Q: A phenylalanine sits on one of the target's helices, with aspartates on either side. How does a binder fit around it? The target is immunity protein 22 of a Pseudomonas polymorphic toxin system, or possibly one domain of it.

Target: MGSNKIVSIWTANTNWEPSTLRDVMSPEHSDDGDFLGSEFSEAFSLGFIDDDTVEADKIEPTNSLIDAIDGCSYDFDIASDMKNKNTPLTEAPIDTIVAIYDYSFSGTPKTTKIRNNLFTYRGRFEYQ

Starting 70-residue minibinder: ERERILALAERFGLPLEPTRRAALRSADFTPIMYARPAGSTDLADFRAVDAAEAERLLEEGTHEFRVRLQ

Structure prediction before any mutation:
């Protein structure tokens, strides 16, 4: 019930197949099972991320973060918070959503390249 | 409440829509019914409703519904 349930959101406009996104989001582990990171987590300097908290997918192109979150866990609750915060439309269409639940991203870097495609941090939102 | 929501979804032919996470964990989900006024196109207008309110609104026919498995 607390206001501390949050999700951090990133977006991109890529030409990727879903399998490419899956590879970018896939964590690597050593032979001993130690977390080595994913391309995504390295690009944003996230450190350790629990895979169970990550939802990422290709979506139908849109300029609306509310449309982009459709289908994610707690999507309508997140959408309400996006509206309450007057979340702006994106400047260019997005076709990729990345959500990491219960993780508060610092906001830096806001934008970085992964395989020559820009990913942009869009904010943190409450979902309870 | 869970059983009432599921019964209403069956009775009114509402699809049960797993979120991306729930689809990976199908044995551990909570159904939540969301309603918004008919005619709205804003996803942010969906609000969670309990089974009693859902039943009233379904019978009135004034709302659109989504059932999320979360």
């Amino acid at each position: 019930m607390g206001s501390n349930k949050i999700v951090s959101i990133w977006t991109a406009n890529t030409n990727w197949e879903p399998s490419t996104l899956r590879d970018v989001m896939s964590p690597e582990h050593s032979d001993d099972g130690d977390f080595l990171g994913s391309e995504f987590s390295e690009a944003f300097s996230l450190g350790f991320i629990d895979d169970d908290t990550v939802e990422a997918d290709k979506i139908e192109p849109t300029n609306s973060l509310i449309d982009a979150i459709d289908g994610c866990s707690y999507d309508f609750d997140i959408a309400s918070d996006m509206k309450n915060k007057n979340t702006p439309l994106t400047e260019a269409p997005i076709d990729t959503i990345v959500a990491i639940y219960d993780y508060s991203f610092s906001g830096t870097p806001k934008t970085t390249k992964i395989r020559n495609n820009l990913f942009t941090y869009r904010g943190r939102f409450e979902y309870q | 409440e869970r059983e009432r929501i599921l019964a209403l979804a069956e009775r009114f032919g509402l699809p049960l829509e797993p979120t991306r996470r729930a689809a990976l964990r199908s044995a551990d989900f909570t159904p939540i019914m969301y309603a918004r006024p008919a005619g709205s196109t804003d996803l942010a207008d969906f609000r969670a409703v309990d089974a009693a309110e859902a039943e009233r609104l379904l019978e009135e026919g004034t709302h659109e519904f989504r059932v999320r498995l979360q």

A: That is the target's F76, initially touched by the binder's Y34, L43, F46, R66 and R68. A binder loop, T19 to R21, lies along the target's G71 to S73 and nearby acidic residues. All structures and binding effects here come from calculation, not experiment. Each mutant is compared with the working design, the best so far, and replaces it only by improving on it.

Q: Would R21L with Y34M make a stronger or weaker candidate?

A: Weaker, the prediction suggests. Loop residue R21 touches the target's D52 and E55, while strand residue Y34 rests on F76 and hydrogen-bonds to D77. The mutant gives up both polar groups and has no reliable placement, so either mutation could be responsible.

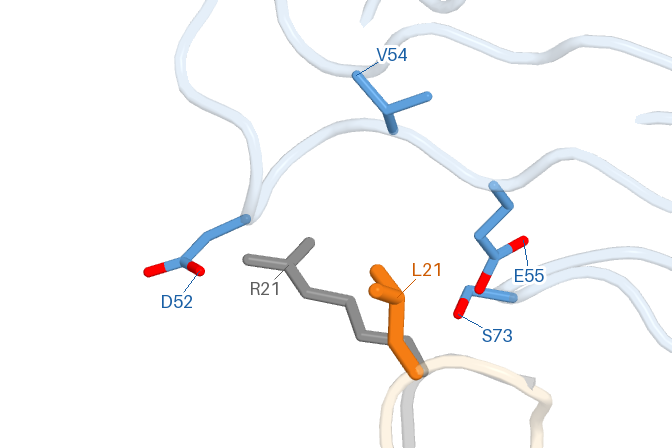
R21L near the target's D52, V54, E55 and S73, with the old side chain gray, the new one orange and target residues blue. In every panel, a dashed line is a polar contact in that particular model; the text follows the consensus of the predictions, so the two can differ.

Q: With A22E, would you call the binder stronger or weaker?

A: Neither; it is predicted to be comparable. This loop position makes no lasting target contact as alanine or glutamate, so the added charge has no partner.

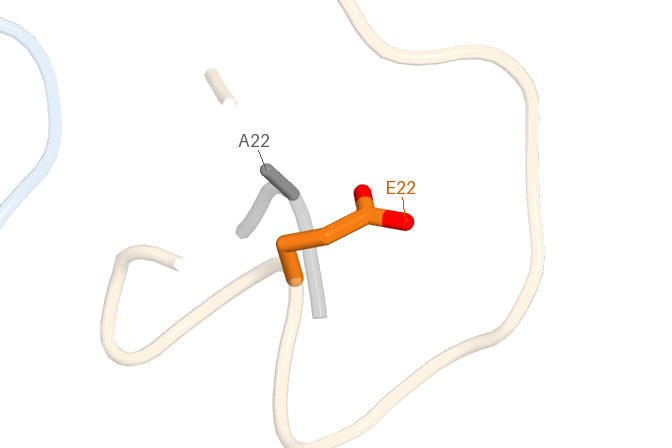
A22E, with no target residue close enough to draw.

Q: Do R66I and R68Y loosen the binder's hold?

A: Yes, the predicted hold is reduced. Both arginines sit on the second strand against the target's F76, and R68 forms salt bridges with D70 and D75. No dependable pose emerges afterward, perhaps because uncharged replacements suit this acidic patch poorly.

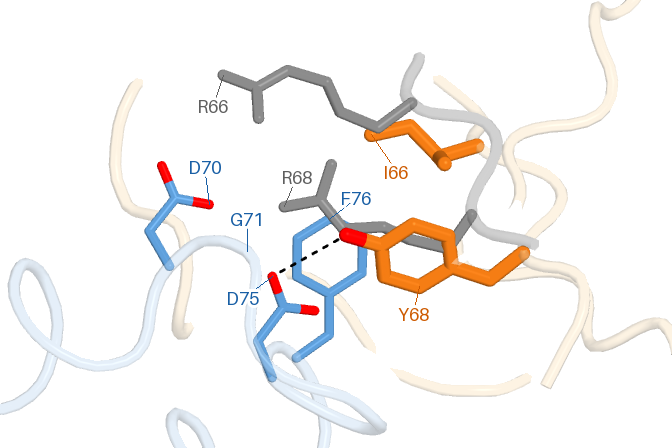
R66I and R68Y beside the target's D70, D75 and F76.

Q: Does Y34L with Q70M bind more tightly than the working design?

A: No, computed binding is essentially unchanged. L34 keeps the contact with the target's F76 but cannot hydrogen-bond to D77. At the binder's end, M70 trades glutamine's bond to the Y74 backbone for packing against S73 and Y74. Both hydrogen bonds seem dispensable in this combination.

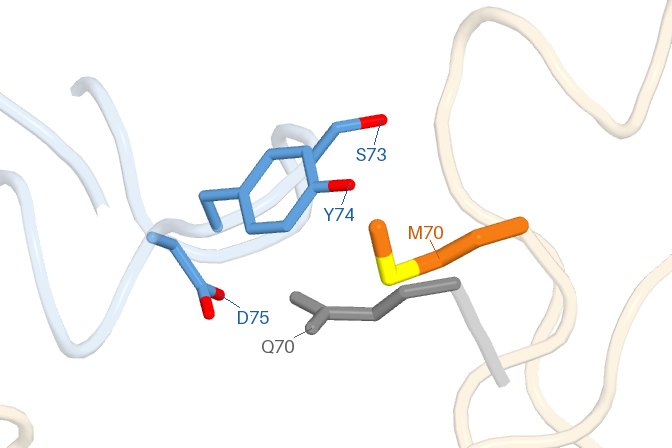
Q70M beside the target's S73, Y74 and D75.

Q: Would A44E with Q70A be a stronger or weaker candidate?

A: Neither; the predictions look equivalent. Loop residue 44 still touches the target's A79 and K83, and as glutamate reaches I66 and pairs with K83. But the binder's D42 and D45 lose their salt bridges to that lysine, suggesting an exchange of partners. A70 still touches Y74, without the hydrogen bond.

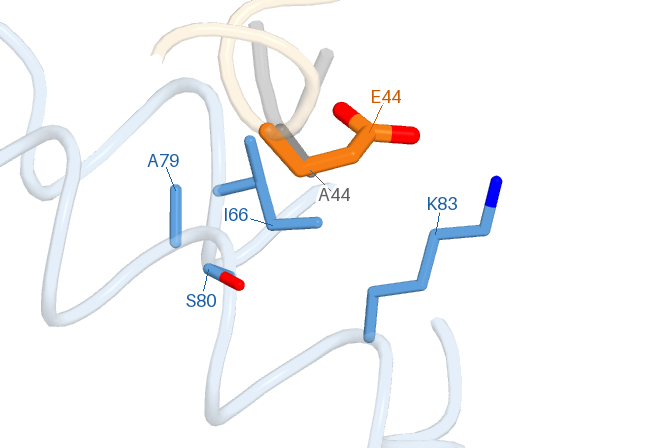
A44E among the target's I66, A79, S80 and K83.

Q: And R25F with A44P, stronger or weaker?

A: Weaker, as modelled, with no trustworthy pose. Loop residue R25 only grazes the target's D52, whereas A44 lies against the helix bearing A79 and K83. Proline may distort the loop there, though its effect cannot be separated from R25F.

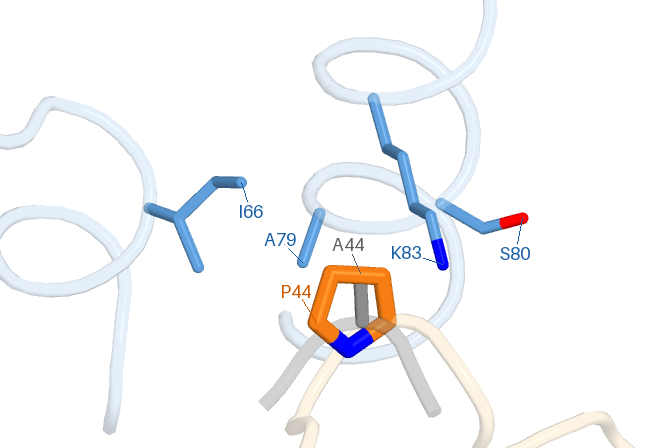
A44P near the target's I66, A79, S80 and K83.

Q: Do T19V and R20W reduce the hold?

A: No, the predicted hold is unaffected. V19 touches the target's C72 and S73 just as threonine does. W20 gives up arginine's salt bridge with D57 but leans on E55 and keeps the backbone hydrogen bond to G71. The large ring may make up for the lost charge.

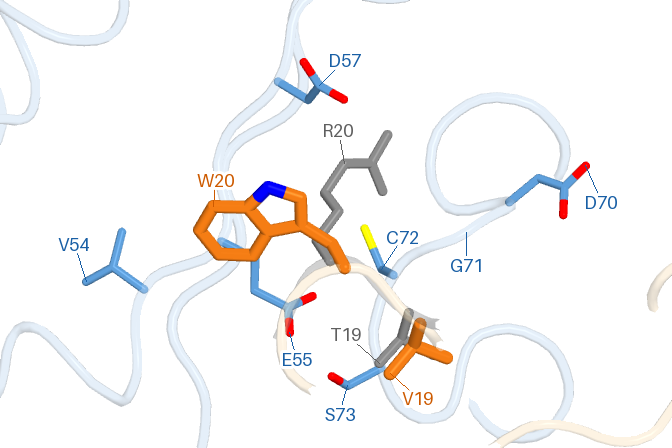
T19V and R20W near the target's E55, D57, G71, C72 and S73.

Q: Does R20Q with R68H bind more tightly?

A: No; expected binding is weaker, and the placement becomes uncertain. R20 pairs with the target's D57, and R68 with D70 and D75. Glutamine and mostly neutral histidine probably cannot replace those attractions.

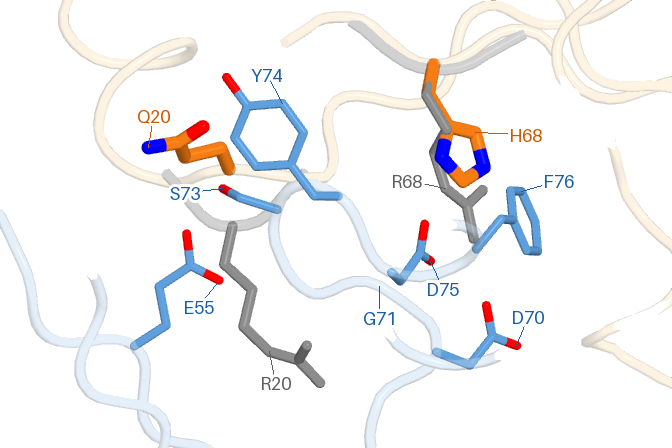
R20Q and R68H, laid onto the earlier pose, near the target's E55, D70, D75 and F76.

Q: Would A23I with R68K be a stronger or weaker candidate?

A: Stronger, by prediction, and it becomes the working design. K68 preserves the salt bridges to the target's D70 and D75, still touches F76, and now also packs against D75. The binder's R66 gains a bridge to D70, while R21 loses its bond to D52. Loop residue 23 has no steady contact either way, but an indirect contribution remains possible.

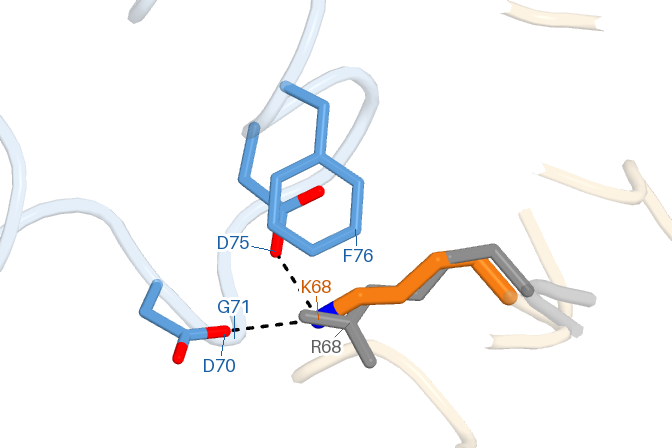
R68K beside the target's D70, D75 and F76.

Q: With R20S and A44I, is the binder stronger or weaker?

A: Weaker, in the model. Serine keeps only the backbone bond to the target's G71, losing arginine's D57 salt bridge and broad packing. The bulkier I44 touches S80 and K83 instead of A79 and K83. The pose shifts, and the binder's L43 leaves I66 and D70. Either mutation could drive this.

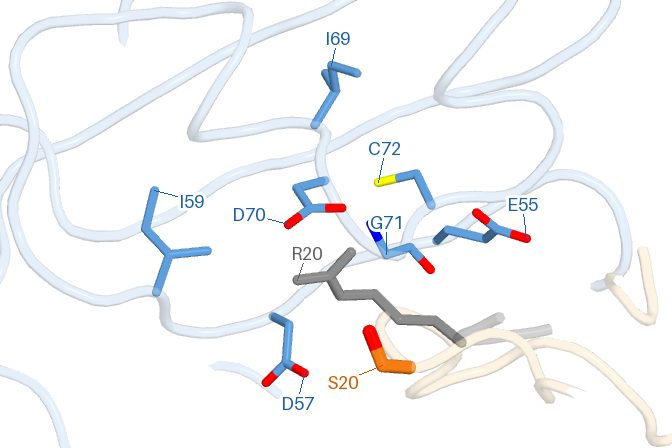
R20S near the target's E55, D57, D70, G71 and C72.

Q: Does T19S loosen the hold?

A: No, the computed hold stays about the same. Serine retains the hydroxyl and its hydrogen bond to the target's S73. Contact with C72 goes, apparently at little cost.

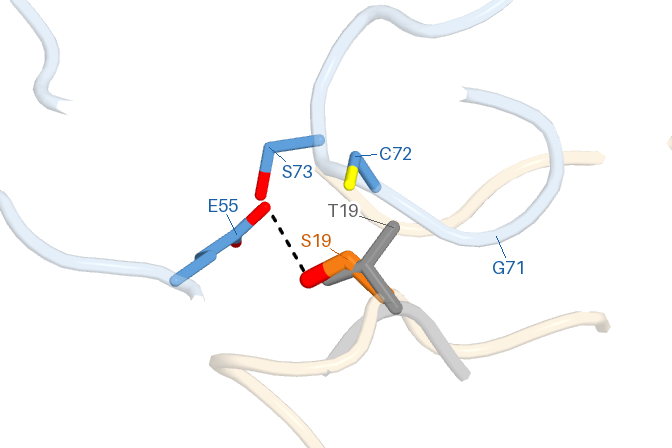
T19S beside the target's E55, G71, C72 and S73.

Q: Does L43V bind more tightly than the working design?

A: Yes, it is predicted to, and V43 is carried forward. Leucine in this loop touches the target's I66, D70 and F76; valine touches only F76. The binder's R66 and K68 also lose their bridges to D70. A smaller side chain may fit more comfortably, but the contacts do not explain the gain.

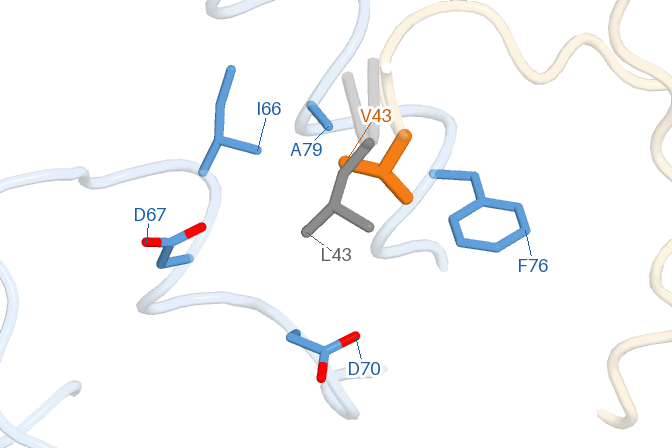
L43V among the target's I66, D70, F76 and A79.

Q: Would Y34M alone be a stronger or weaker candidate?

A: Far weaker, the prediction suggests, with no credible pose. Tyrosine packs against the target's F76 and D77 and hydrogen-bonds to D77. Since leucine is tolerated alongside Q70M, the missing bond is probably not the whole story. Flexible methionine may support F76 less well than a ring or branched side chain.

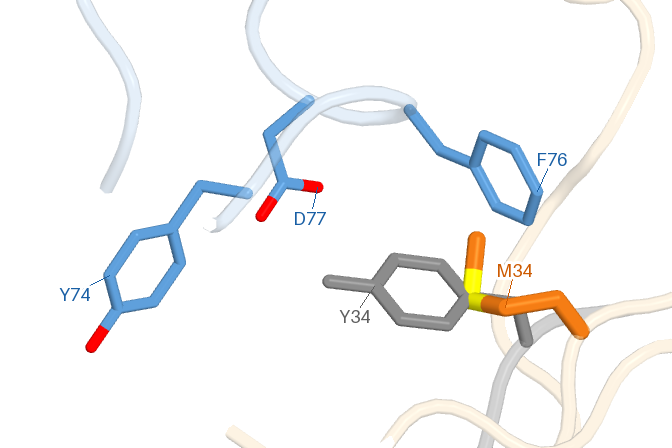
Y34M beside the target's Y74, F76 and D77.

Q: With Q70F, is the binder stronger or weaker?

A: Much weaker, as computed. Phenylalanine touches the target's S73 and Y74 but loses the bond to the Y74 backbone. Methionine and alanine lose it too, in paired mutants that fare no worse, so the rigid, bulky ring is the likelier problem.

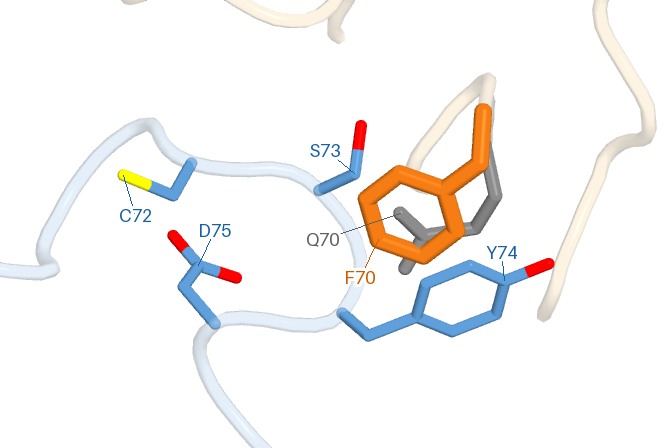
Q70F beside the target's C72, S73, Y74 and D75.

Q: Does A44S reduce the hold?

A: Yes, the predicted hold weakens. Serine touches the target's A79 and K83 just as alanine does, so the contacts offer no explanation. Possibly its hydroxyl sheds water without finding a partner, whereas the tolerated glutamate can pair with K83.

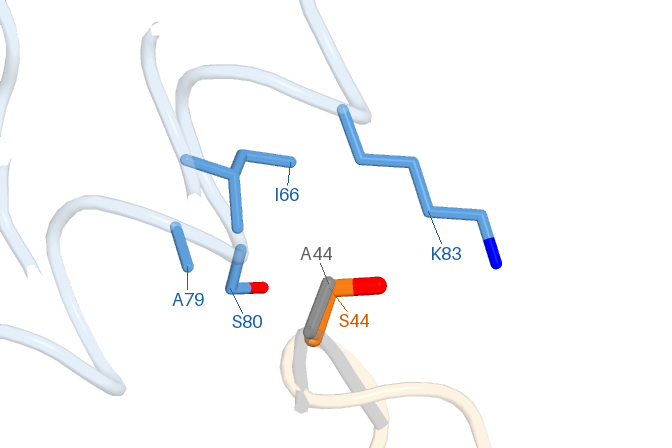
A44S near the target's A79, S80 and K83.

Q: Does D42Y with R66L bind more tightly?

A: No; modelled binding is far weaker, and no convincing pose remains. Tyrosine cannot reproduce the salt bridge from loop residue D42 to the target's K83. Leucine replaces the arginine lying against F76, removing positive charge near an acidic patch. Their separate costs are unknown.

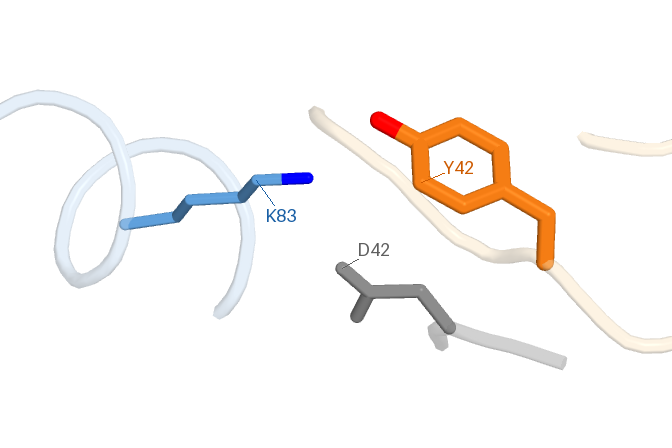
D42Y, laid onto the earlier pose, near the target's K83.

Q: Would T19S with F29P be a stronger or weaker candidate?

A: Stronger, by prediction, and both join the working design. Residue 19 exchanges packing on the target's C72 and S73 for hydrogen bonds to E55 and the G71 backbone. Residue 29 has no steady target contact before or after. T19S alone is neutral in an earlier design, so proline may help by shaping its loop, though that is not isolated.

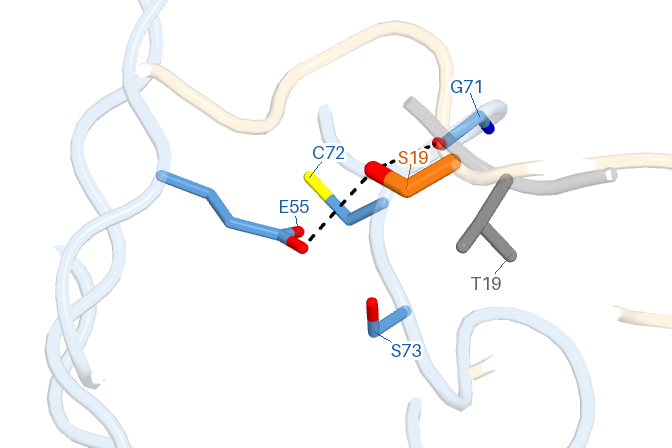
T19S near the target's E55, G71, C72 and S73.

Q: With R21F and R66W, is the binder stronger or weaker?

A: Weaker, in the model. R21 by now forms a salt bridge with the target's D57 and a hydrogen bond to the D70 backbone. Phenylalanine loses both, resting on E55, A56 and C72. W66 still touches F76. Aromatic packing seems a poor exchange for these two charges.

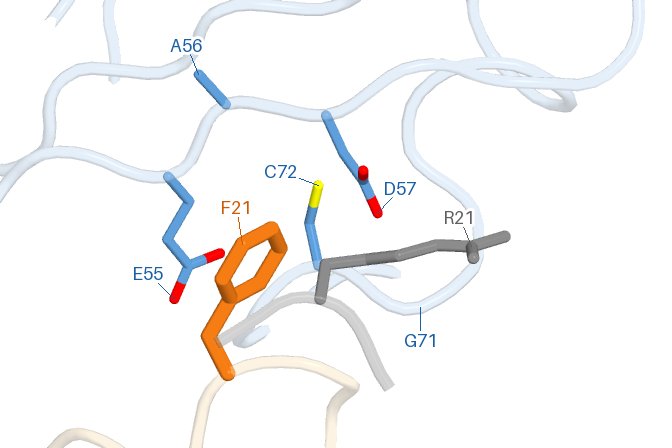
R21F near the target's E55, A56, D57 and C72, with the old binder laid onto the new pose.

Q: Do F12Y and L24Q loosen the hold?

A: No, the predicted hold becomes firmer, and both are kept. Loop residue L24 only brushes the target's D51, whereas glutamine settles against D52, plausibly a better match for an acidic surface. The binder's S19 gains a hydrogen bond to S73, and R21 a backbone bond to G71. Helix residue 12 has no steady contact either way, and the credit cannot be divided.

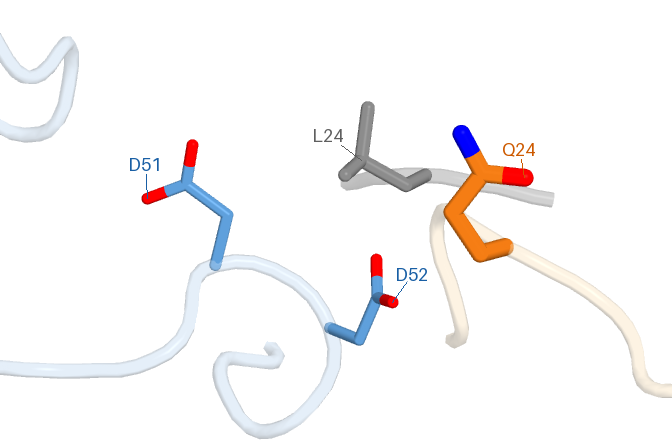
L24Q beside the target's D51 and D52.

Q: Which design comes out best overall?

A: This last one, carrying F12Y, T19S, A23I, L24Q, F29P, L43V and R68K. It is predicted to bind far better than the start, with a confidently modelled interface.

Final design: ERERILALAERYGLPLEPSRRAIQRSADPTPIMYARPAGSTDVADFRAVDAAEAERLLEEGTHEFRVKLQ

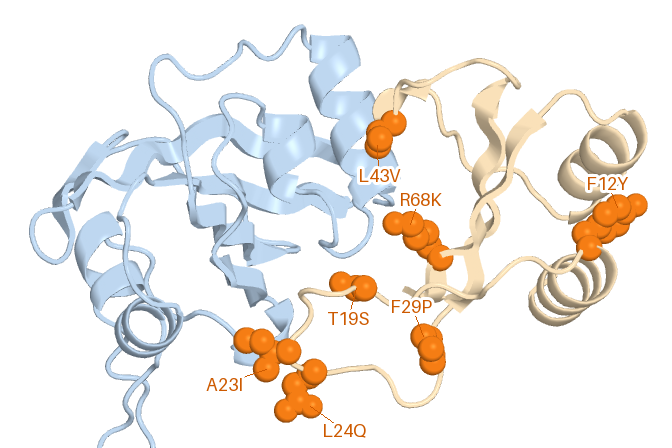
The final complex, with the target pale blue, the binder pale orange and side chains that differ from the start as orange spheres.

Q: What does this target want from a binder?

A: The predictions favor surrounding the target's F76 with the binder's Y34, a compact V43, F46, R66 and K68. They favor positive charge toward its aspartates: in the final model, R20 meets D70, R21 meets D57 and K68 meets D75. The target's K83 takes the opposite charge, from the binder's D42 and D45.

Along the target's G71 to Y74, they favor hydrogen bonds from the binder's S19, Q70 and the backbone of residues 20 and 21. Alanine suits binder position 44 against the helix, and a polar Q24 appears to suit the target's D52.

The clearest things to avoid are methionine at 34, phenylalanine at 70 and serine at 44, each predicted to weaken binding on its own. Removing positive charge at 21, 66 or 68 also looks unfavorable, although that evidence comes only from paired mutations.